Nanobody replacements against a Lachnospiraceae glyoxalase-like protein

The site on this glyoxalase-like domain-containing protein from Lachnospiraceae mixes two kinds of chemistry. Phenylalanine, leucine and methionine side chains lie among aspartates, glutamates and exposed backbone, so a binder has to cover greasy surface without stranding polar groups away from water. All structures and outcomes here, including every statement about binding, come from computation rather than experiment.

The target sequence is MYEYEEECLEVFLKKQAQILGRVEFTTKEEADAFLSDCMACVCENLEEVREYLEEAGMDAYGMSDTELLSQSELFALSGGRFLVVEG

The starting nanobody is QVQLQESGGGLVQAGGSLRLSCAASGITISNNPVAWYRQTPGKQRERIAIIYRIGIINYVDSVKGRFTISRDDAKNTMYLQMNSLIPEDTAVYYCNLRLGIDGPRYHFWGRGTQVTVSS

Computed backbone of the complex, before any changes:
Amino acid sequence: MYEYEEECLEVFLKKQAQILGRVEFTTKEEADAFLSDCMACVCENLEEVREYLEEAGMDAYGMSDTELLSQSELFALSGGRFLVVEG
Amino acid sequence: QVQLQESGGGLVQAGGSLRLSCAASGITISNNPVAWYRQTPGKQRERIAIIYRIGIINYVDSVKGRFTISRDDAKNTMYLQMNSLIPEDTAVYYCNLRLGIDGPRYHFWGRGTQVTVSS
């Protein structure tokens, strides 16, 4: 049983190069362990995304919504949610 | 009290090398991600190297092949070896320790050390 939902693992495995610059992981077990190590968060909206990124040391409150949505830390999920991974 | 203390910064000519050290006290670095960041005036702080808890190392492209992050858990210290320095590497360098596995997420930061690369 994984810590992160299946959608998070599938999206991360597909798009991990966005954070890592390469494909490092190929299994859900690997992705789950990495996301846990990063303390990755499922955020319901952009306010939660800003909060997470501020805790990670980014000036997210100084970004426009457009700039924020373009950050490599964000992975879109269903339902207007985001998986946010501190890289 | 938790402290991260950088050392090893300074003035160096282009093509030269520096080794930055960051000693932690009041907390252990073992089993936690460690990273180096840098910042120039007017820009956001940039993470340039990280060792993730699972042991994977990542670098931004601008330093890849020139900089090496390492750690010595027995000495509770992390390092950044900086080779082939160029003027664009001029910045304040910060060490960073990430904590939060069974508690609130914290980033601990050093106070920064200036690196200046002259041409």

In the starting model, the binder's CDR2 lies against target Phe25, Phe34, Asp37 and Cys38, while arginines in CDR3 pair with target Glu55 and Glu86. Each mutant is built on the current lead, the best design so far, and compared with it.

Y52R+I56V, both in CDR2, underperforms the starting design by a wide margin in silico. Binder Tyr52 originally rests on target Phe34 and Cys38, and binder Ile56 on target Glu24 and Phe25, but the mutant has no reliable bound model. A charge pressed against nonpolar surface is a plausible cause, although the shorter valine may contribute.

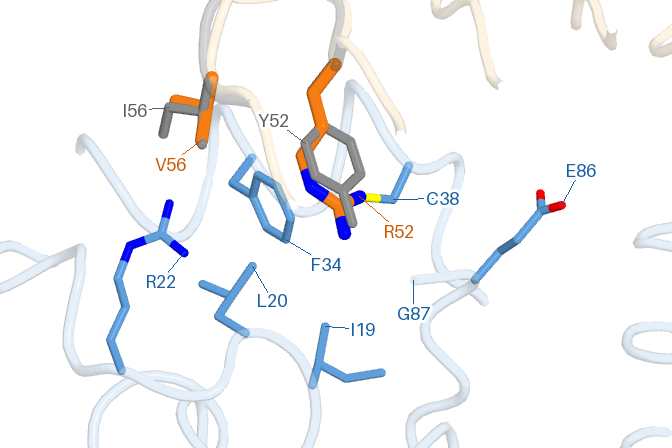
Y52R+I56V laid onto the earlier pose near target Arg22, Phe34 and Cys38, with old side chains in gray, new ones in orange and target residues in blue. Dashes in these pictures mark polar contacts in a single prediction; the description keeps to bonds found in a majority of the models.

Y52S+R98H also underperforms heavily, and its placement on the target is uncertain. Serine removes the ring that meets target Phe34. In CDR3, histidine replaces an arginine that forms a salt bridge with target Glu86 and a hydrogen bond to the backbone of target Gly87. Either loss could matter.

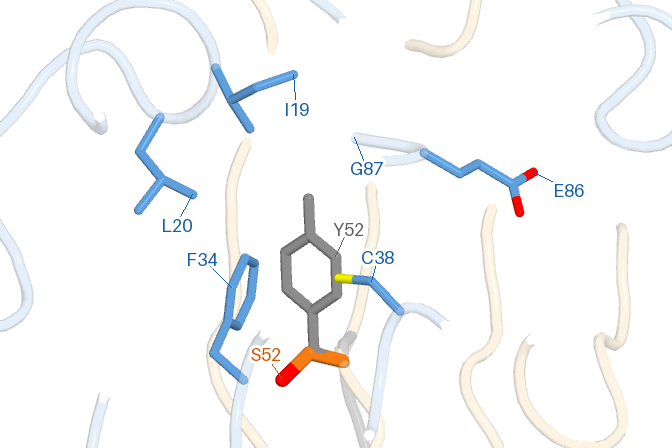
Y52S laid onto the earlier pose, with target Leu20, Phe34 and Cys38.

With Y52L alone, the design falls far below the current lead in silico. No dependable complex emerges. Leucine is hydrophobic but branched, which suggests that the patch at target Phe34 and Cys38 asks for a particular shape as well as nonpolar character.

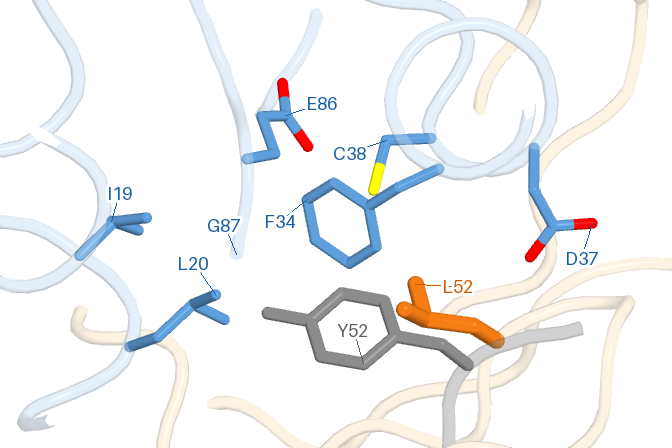
Y52L beside target Phe34, Asp37 and Cys38.

Y52W underperforms severely as well, leaving the binding mode unresolved. Tryptophan keeps an aromatic face for target Phe34, so aromaticity alone is insufficient. Its larger ring system may be hard to accommodate in this design.

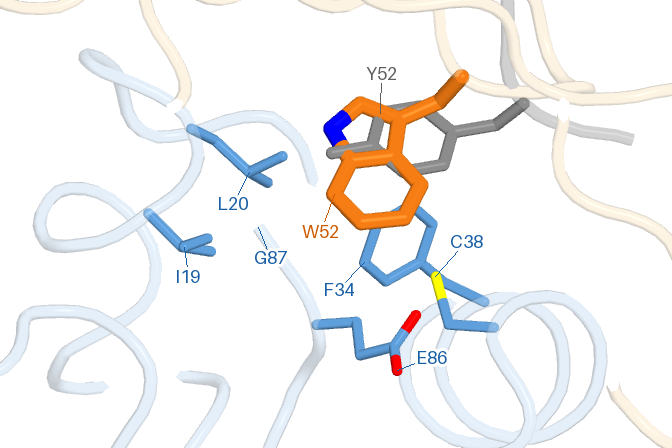
Y52W among target Ile19, Leu20, Phe34 and Cys38.

P33L+L99R, spanning CDR1 and CDR3, greatly underperforms the current lead, which is still the starting design. Binder Pro33 only grazes target Asp37, and binder Leu99 only grazes target Met39, yet the mutant cannot be placed with confidence. Such light contacts do not explain the result, though altered loop conformations might.

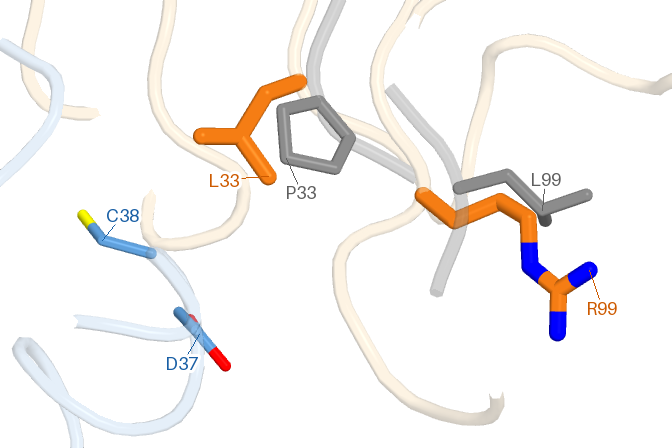
P33L+L99R with target Asp37 and Cys38.

P33T+P104E outperforms the starting design in silico and becomes the current lead. Binder Thr33 brushes target Asp37 as the proline did, and Glu104 in CDR3 just reaches target Met39, where proline had no lasting contact. Elsewhere, binder Asn58 gains a hydrogen bond to the backbone of target Leu20. Removing prolines may let the loops settle differently, but neither replacement can be credited separately.

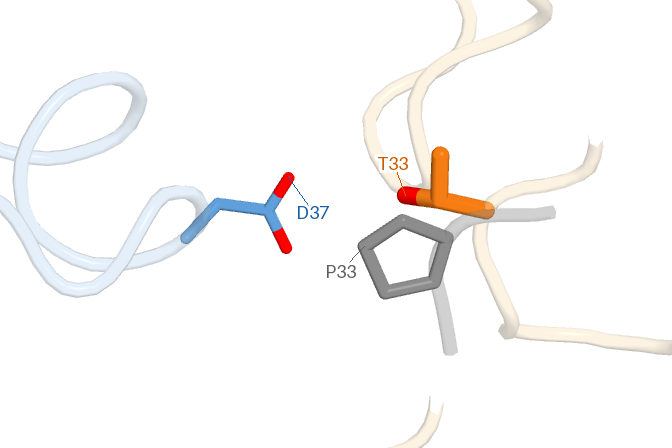
P33T next to target Asp37.

For R53E+I56K, the computed result is far below the new lead. No credible bound arrangement remains. Binder Arg53 had formed a salt bridge with target Asp37, which glutamate would be expected to repel. Lysine, meanwhile, replaces the branched hydrocarbon that lay against target Glu24 and Phe25, so both charge and packing may suffer.

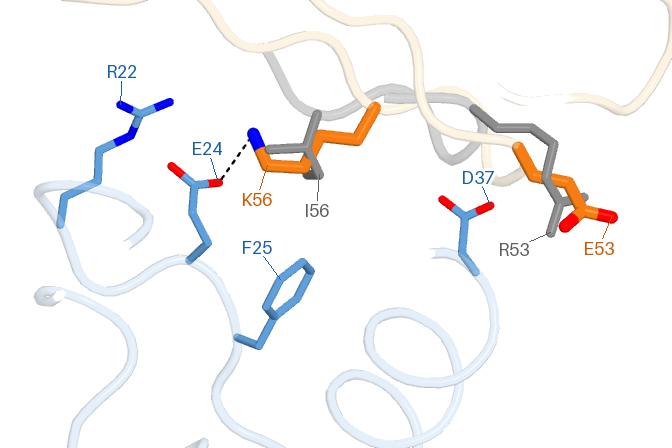
R53E+I56K with target Arg22, Glu24, Phe25 and Asp37.

T33Y+I54N underperforms sharply in silico and gives no trustworthy complex. In the current lead, Ile54 of CDR2 sits against target Phe25 and Phe34. Asparagine is similar in size but polar, and those rings offer its amide little in exchange for lost water. A bulky tyrosine at binder position 33 could also be disruptive.

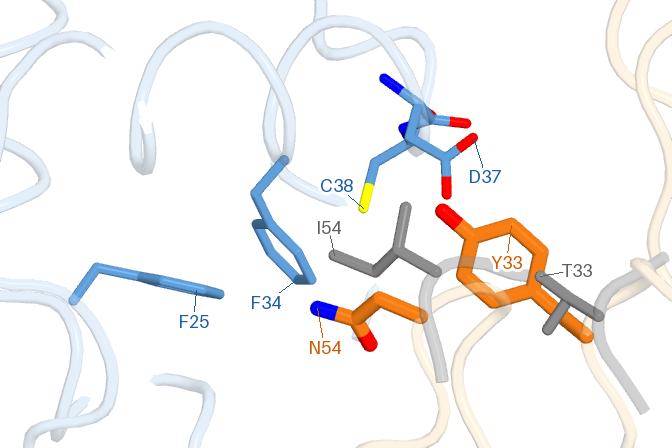
T33Y+I54N near target Phe25, Phe34, Asp37 and Cys38.

R53L+R105L underperforms the current lead. Binder Leu53 still touches target Asp37 but cannot form the salt bridge. Binder Leu105 keeps contact with target Met39, while giving up the arginine's packing and hydrogen bond with the target's own Tyr52 and its salt bridge with target Glu86. Hydrocarbon contact seems only a partial substitute for these polar interactions.

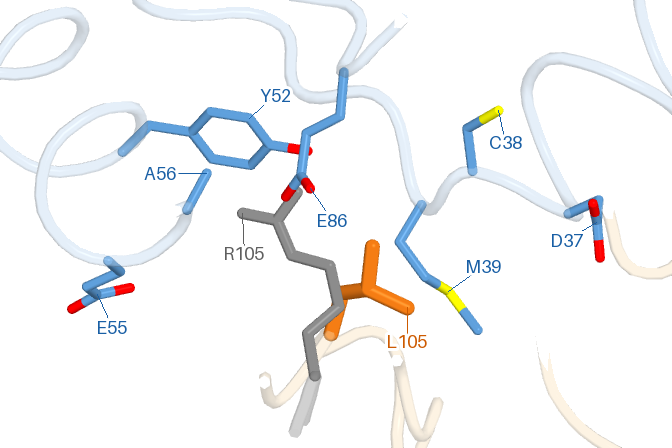
R105L with target Met39, Tyr52, Glu55 and Glu86.

E104R performs about level with the current lead in silico and is not kept. Either side chain merely skims target Met39, and binder Arg105 adds a hydrogen bond to the backbone of target Tyr52. Tolerance of a full charge reversal suggests that charge at binder position 104 matters little.

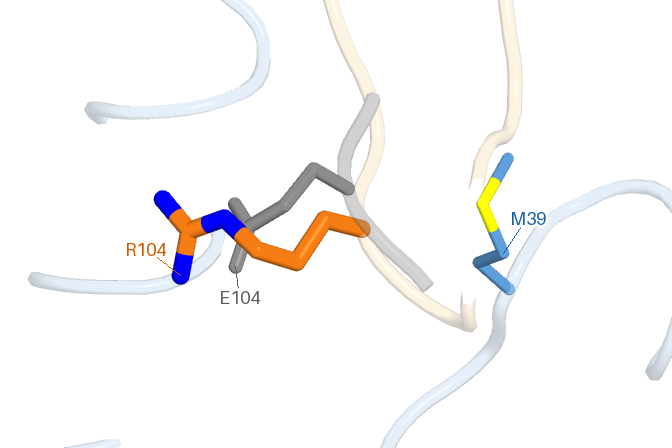
E104R beside target Met39.

The pair R53D+G100M underperforms in silico. Binder Asp53 touches target Asp37 and makes a backbone hydrogen bond to it, but the former salt bridge becomes a close approach of like charges. In CDR3, Met100 packs against target Met39, which glycine hardly reached, and binder Arg98 gains a hydrogen bond to the backbone of target Glu86. The unfavorable charge pairing plausibly outweighs these additions.

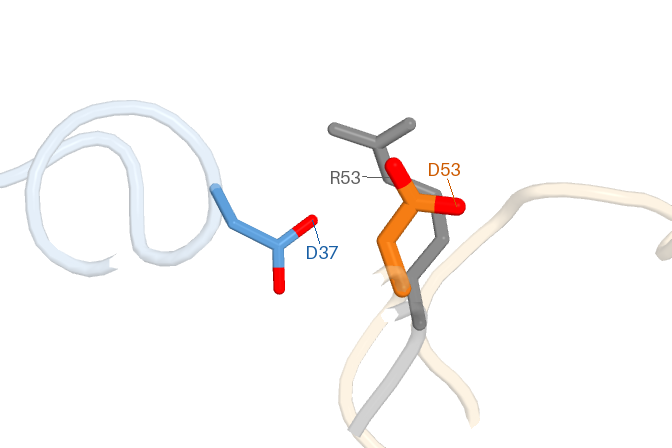
R53D beside target Asp37.

T28I+E104I roughly matches the current lead, which stays in place. Position 28 in CDR1 makes no persistent target contact with either side chain, and binder Ile104 remains at the fringe of target Met39. Binder Arg105 again gains a hydrogen bond to the backbone of target Tyr52, without evident benefit.

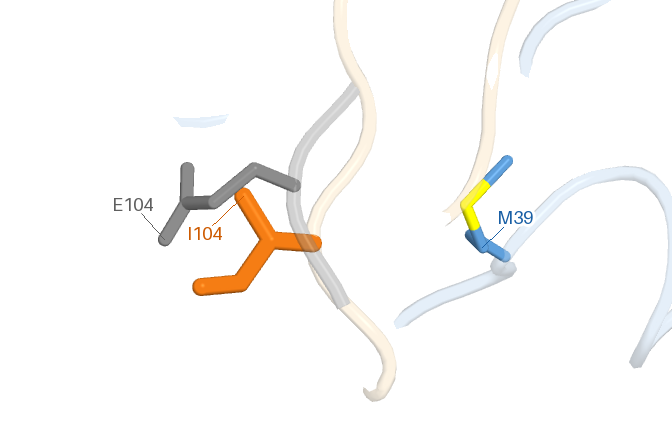
E104I beside target Met39.

Y52F+I56L outperforms the current lead in silico, and both replacements carry forward. Binder Tyr52 had been contacting target Leu20, Phe34 and Gly87, whereas Phe52 meets Phe34, Cys38 and Gly87. Binder Leu56 retains the packing against target Glu24 and Phe25, and binder Arg105 picks up the hydrogen bond to the backbone of target Tyr52. Keeping the ring while shedding its hydroxyl may suit this largely nonpolar patch, though leucine could share or supply the gain.

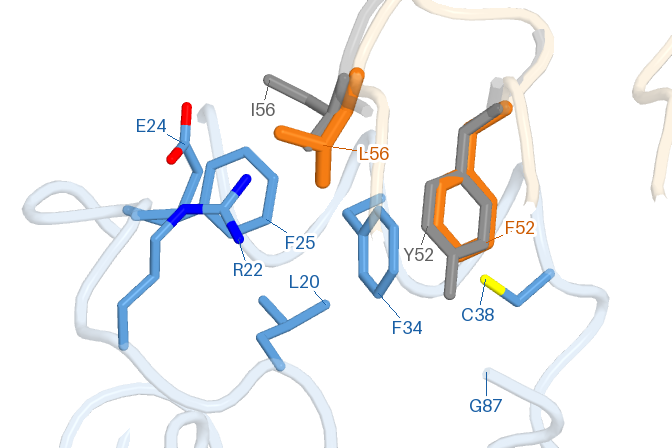
Y52F+I56L with target Glu24, Phe25, Phe34, Cys38 and Gly87.

I50V+I54R, within CDR2, underperforms by a large margin. The modelled complex is no longer reliable. Binder Ile50 had only glancing contact with target Gly87, whereas binder Ile54 lay against target Phe25, Phe34 and Asp37. Arginine might seem suited to that aspartate, but it would probably bring its charge against the two rings. An effect of the valine cannot be excluded.

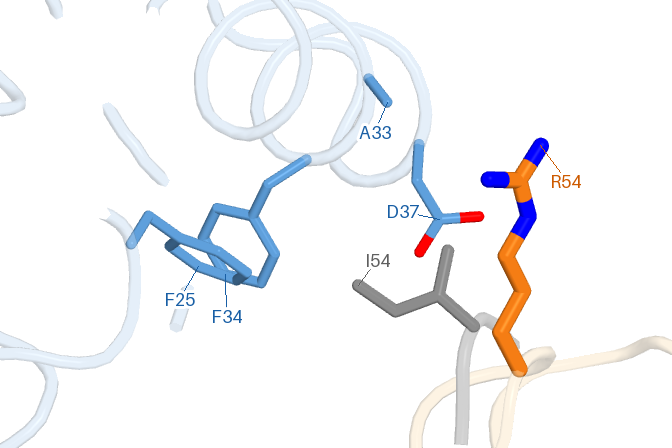
I54R laid onto the earlier pose, with target Phe25, Ala33, Phe34 and Asp37.

R98K outperforms in silico and takes over as the current lead. Binder Lys98 still touches target Glu86, but without the arginine's salt bridge or its hydrogen bond to the backbone of target Gly87. Binder Thr33 now packs against Gly87 and bonds to its backbone, and binder Tyr37, in the framework, meets target Met58. Binder Gln44 lets go of target Asp59, and binder Arg47 loses its hydrogen bond to Gly87. The smaller cation may allow a better overall fit, since its own contacts do not account for the gain.

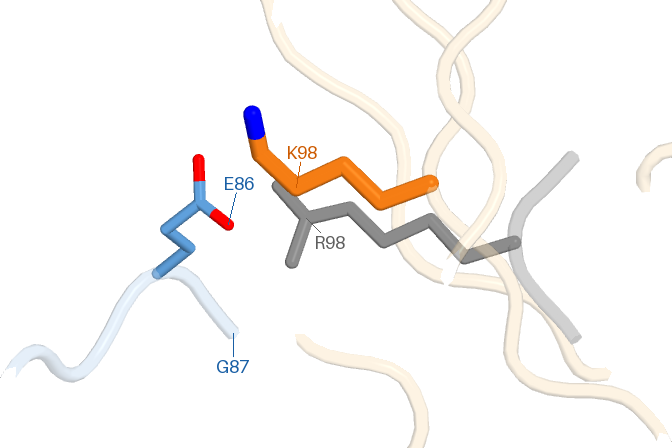
R98K with target Glu86 and Gly87.

Against this lead, F52W+R105P underperforms. Binder Trp52 keeps the phenylalanine's contacts with target Ile19, Leu20, Phe34 and Gly87 and adds Cys38 and Val85. Binder Lys98 gains a salt bridge with target Glu86 and hydrogen bonds to the target backbone at Cys38 and Gly87. However, binder Pro105, while still against target Met39, lacks the arginine's hydrogen bond to the Cys38 backbone, and binder Asn58 loses its bond to the backbone of target Ile19. Crowding by tryptophan or a loop constrained by proline may cost more than the new contacts return.

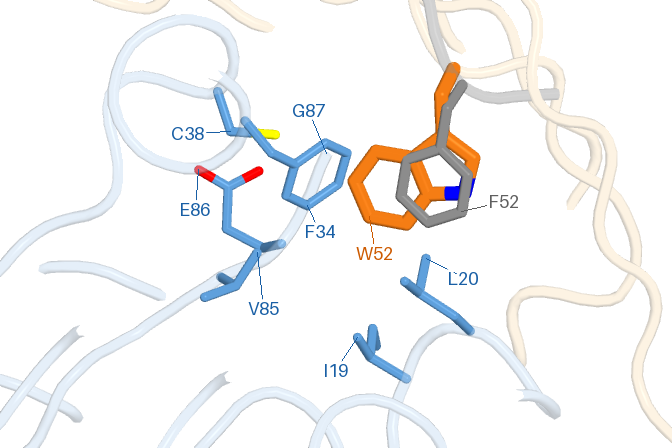
F52W among target Ile19, Leu20, Phe34, Cys38 and Val85.

T33V+L56F underperforms drastically in silico, and the binder shifts on the target. Valine resembles threonine in shape but lacks its hydroxyl, and it loses both the hydrogen bond and the packing with target Gly87, only grazing target Asp37. Binder Phe56 leaves target Phe25 and lies against Leu20, Arg22, Glu24 and Phe34. In the framework, Tyr37 loses target Met58, Gln44 trades target Met63 and Glu67 for Asp59, and Arg47 bonds to the target Gly87 backbone again. Either replacement could drive this rearrangement.

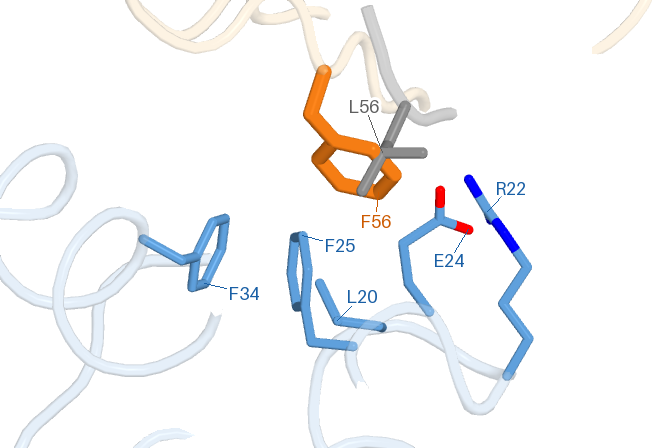
L56F with target Leu20, Arg22, Glu24, Phe25 and Phe34.

G103S, in CDR3, underperforms the current lead by a wide margin. Glycine only brushed target Met39, and serine has no stable target contact. The binder nonetheless moves, losing the hydrogen bond from its Thr33 to target Gly87 and the packing of its Leu56 against target Phe25. Glycine can adopt backbone angles that other residues disfavor, so the loop's shape may depend on it.

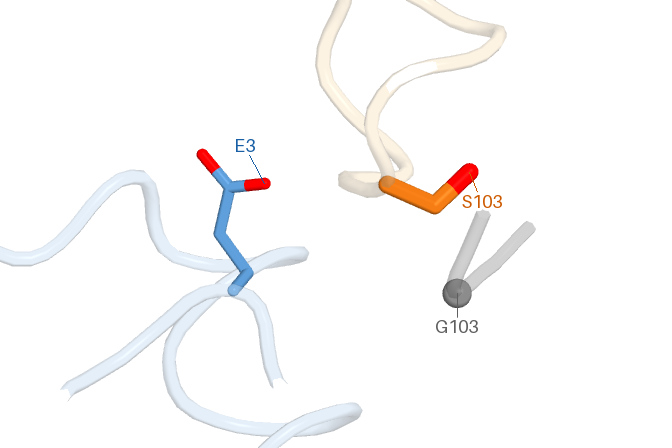
G103S, with the old binder laid onto the new pose and target Glu3 drawn.

The best design overall is the lead reached with R98K, carrying P33T+Y52F+I56L+R98K+P104E. It far outperforms the starting nanobody in silico, and its interface is predicted with confidence.

Its sequence is QVQLQESGGGLVQAGGSLRLSCAASGITISNNTVAWYRQTPGKQRERIAIIFRIGLINYVDSVKGRFTISRDDAKNTMYLQMNSLIPEDTAVYYCNLKLGIDGERYHFWGRGTQVTVSS

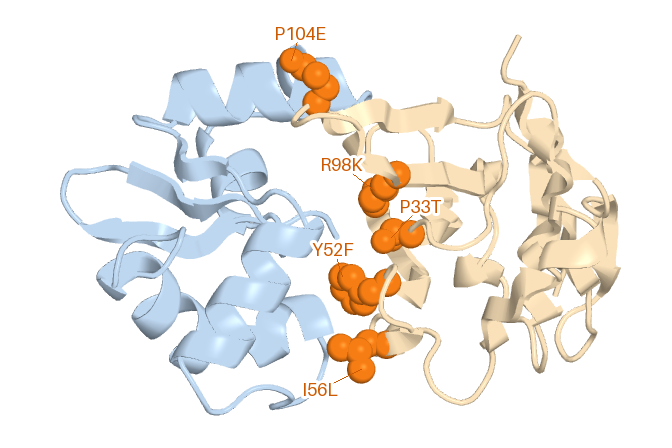
The whole final complex, with the target in pale blue, the binder in pale orange and the side chains that differ from the start as orange spheres.

The predictions favor a closely fitted hydrophobic center in CDR2. Binder Phe52 covers target Ile19, Leu20, Phe34 and Gly87, binder Ile54 rests on target Phe34, and binder Leu56 lies along target Glu24 and Phe25. A single six-membered ring works best at position 52, with aliphatic side chains at 54 and 56.

Around that center, the models prefer binder Arg53 opposite target Asp37, lysine over arginine at binder position 98 beside target Glu86, and binder Arg105 at target Cys38 and Met39. The target backbone takes hydrogen bonds at Gly87 from binder Thr33 and at Ile19 from binder Arg47 and Asn58. Binder Tyr37, Gln44, His107 and Trp109 extend the modelled interface, although they, like Arg47 and Asn58, are untested by replacement. Binder position 104 accepts acidic, basic or aliphatic side chains, while Gly103 is best retained.

The predictions disfavor leucine or tryptophan at binder position 52 and serine at 103. On the weaker evidence of paired replacements, they also argue against serine or arginine at 52, polar or charged residues at 54, acids facing target Asp37, and the loss of binder Arg105.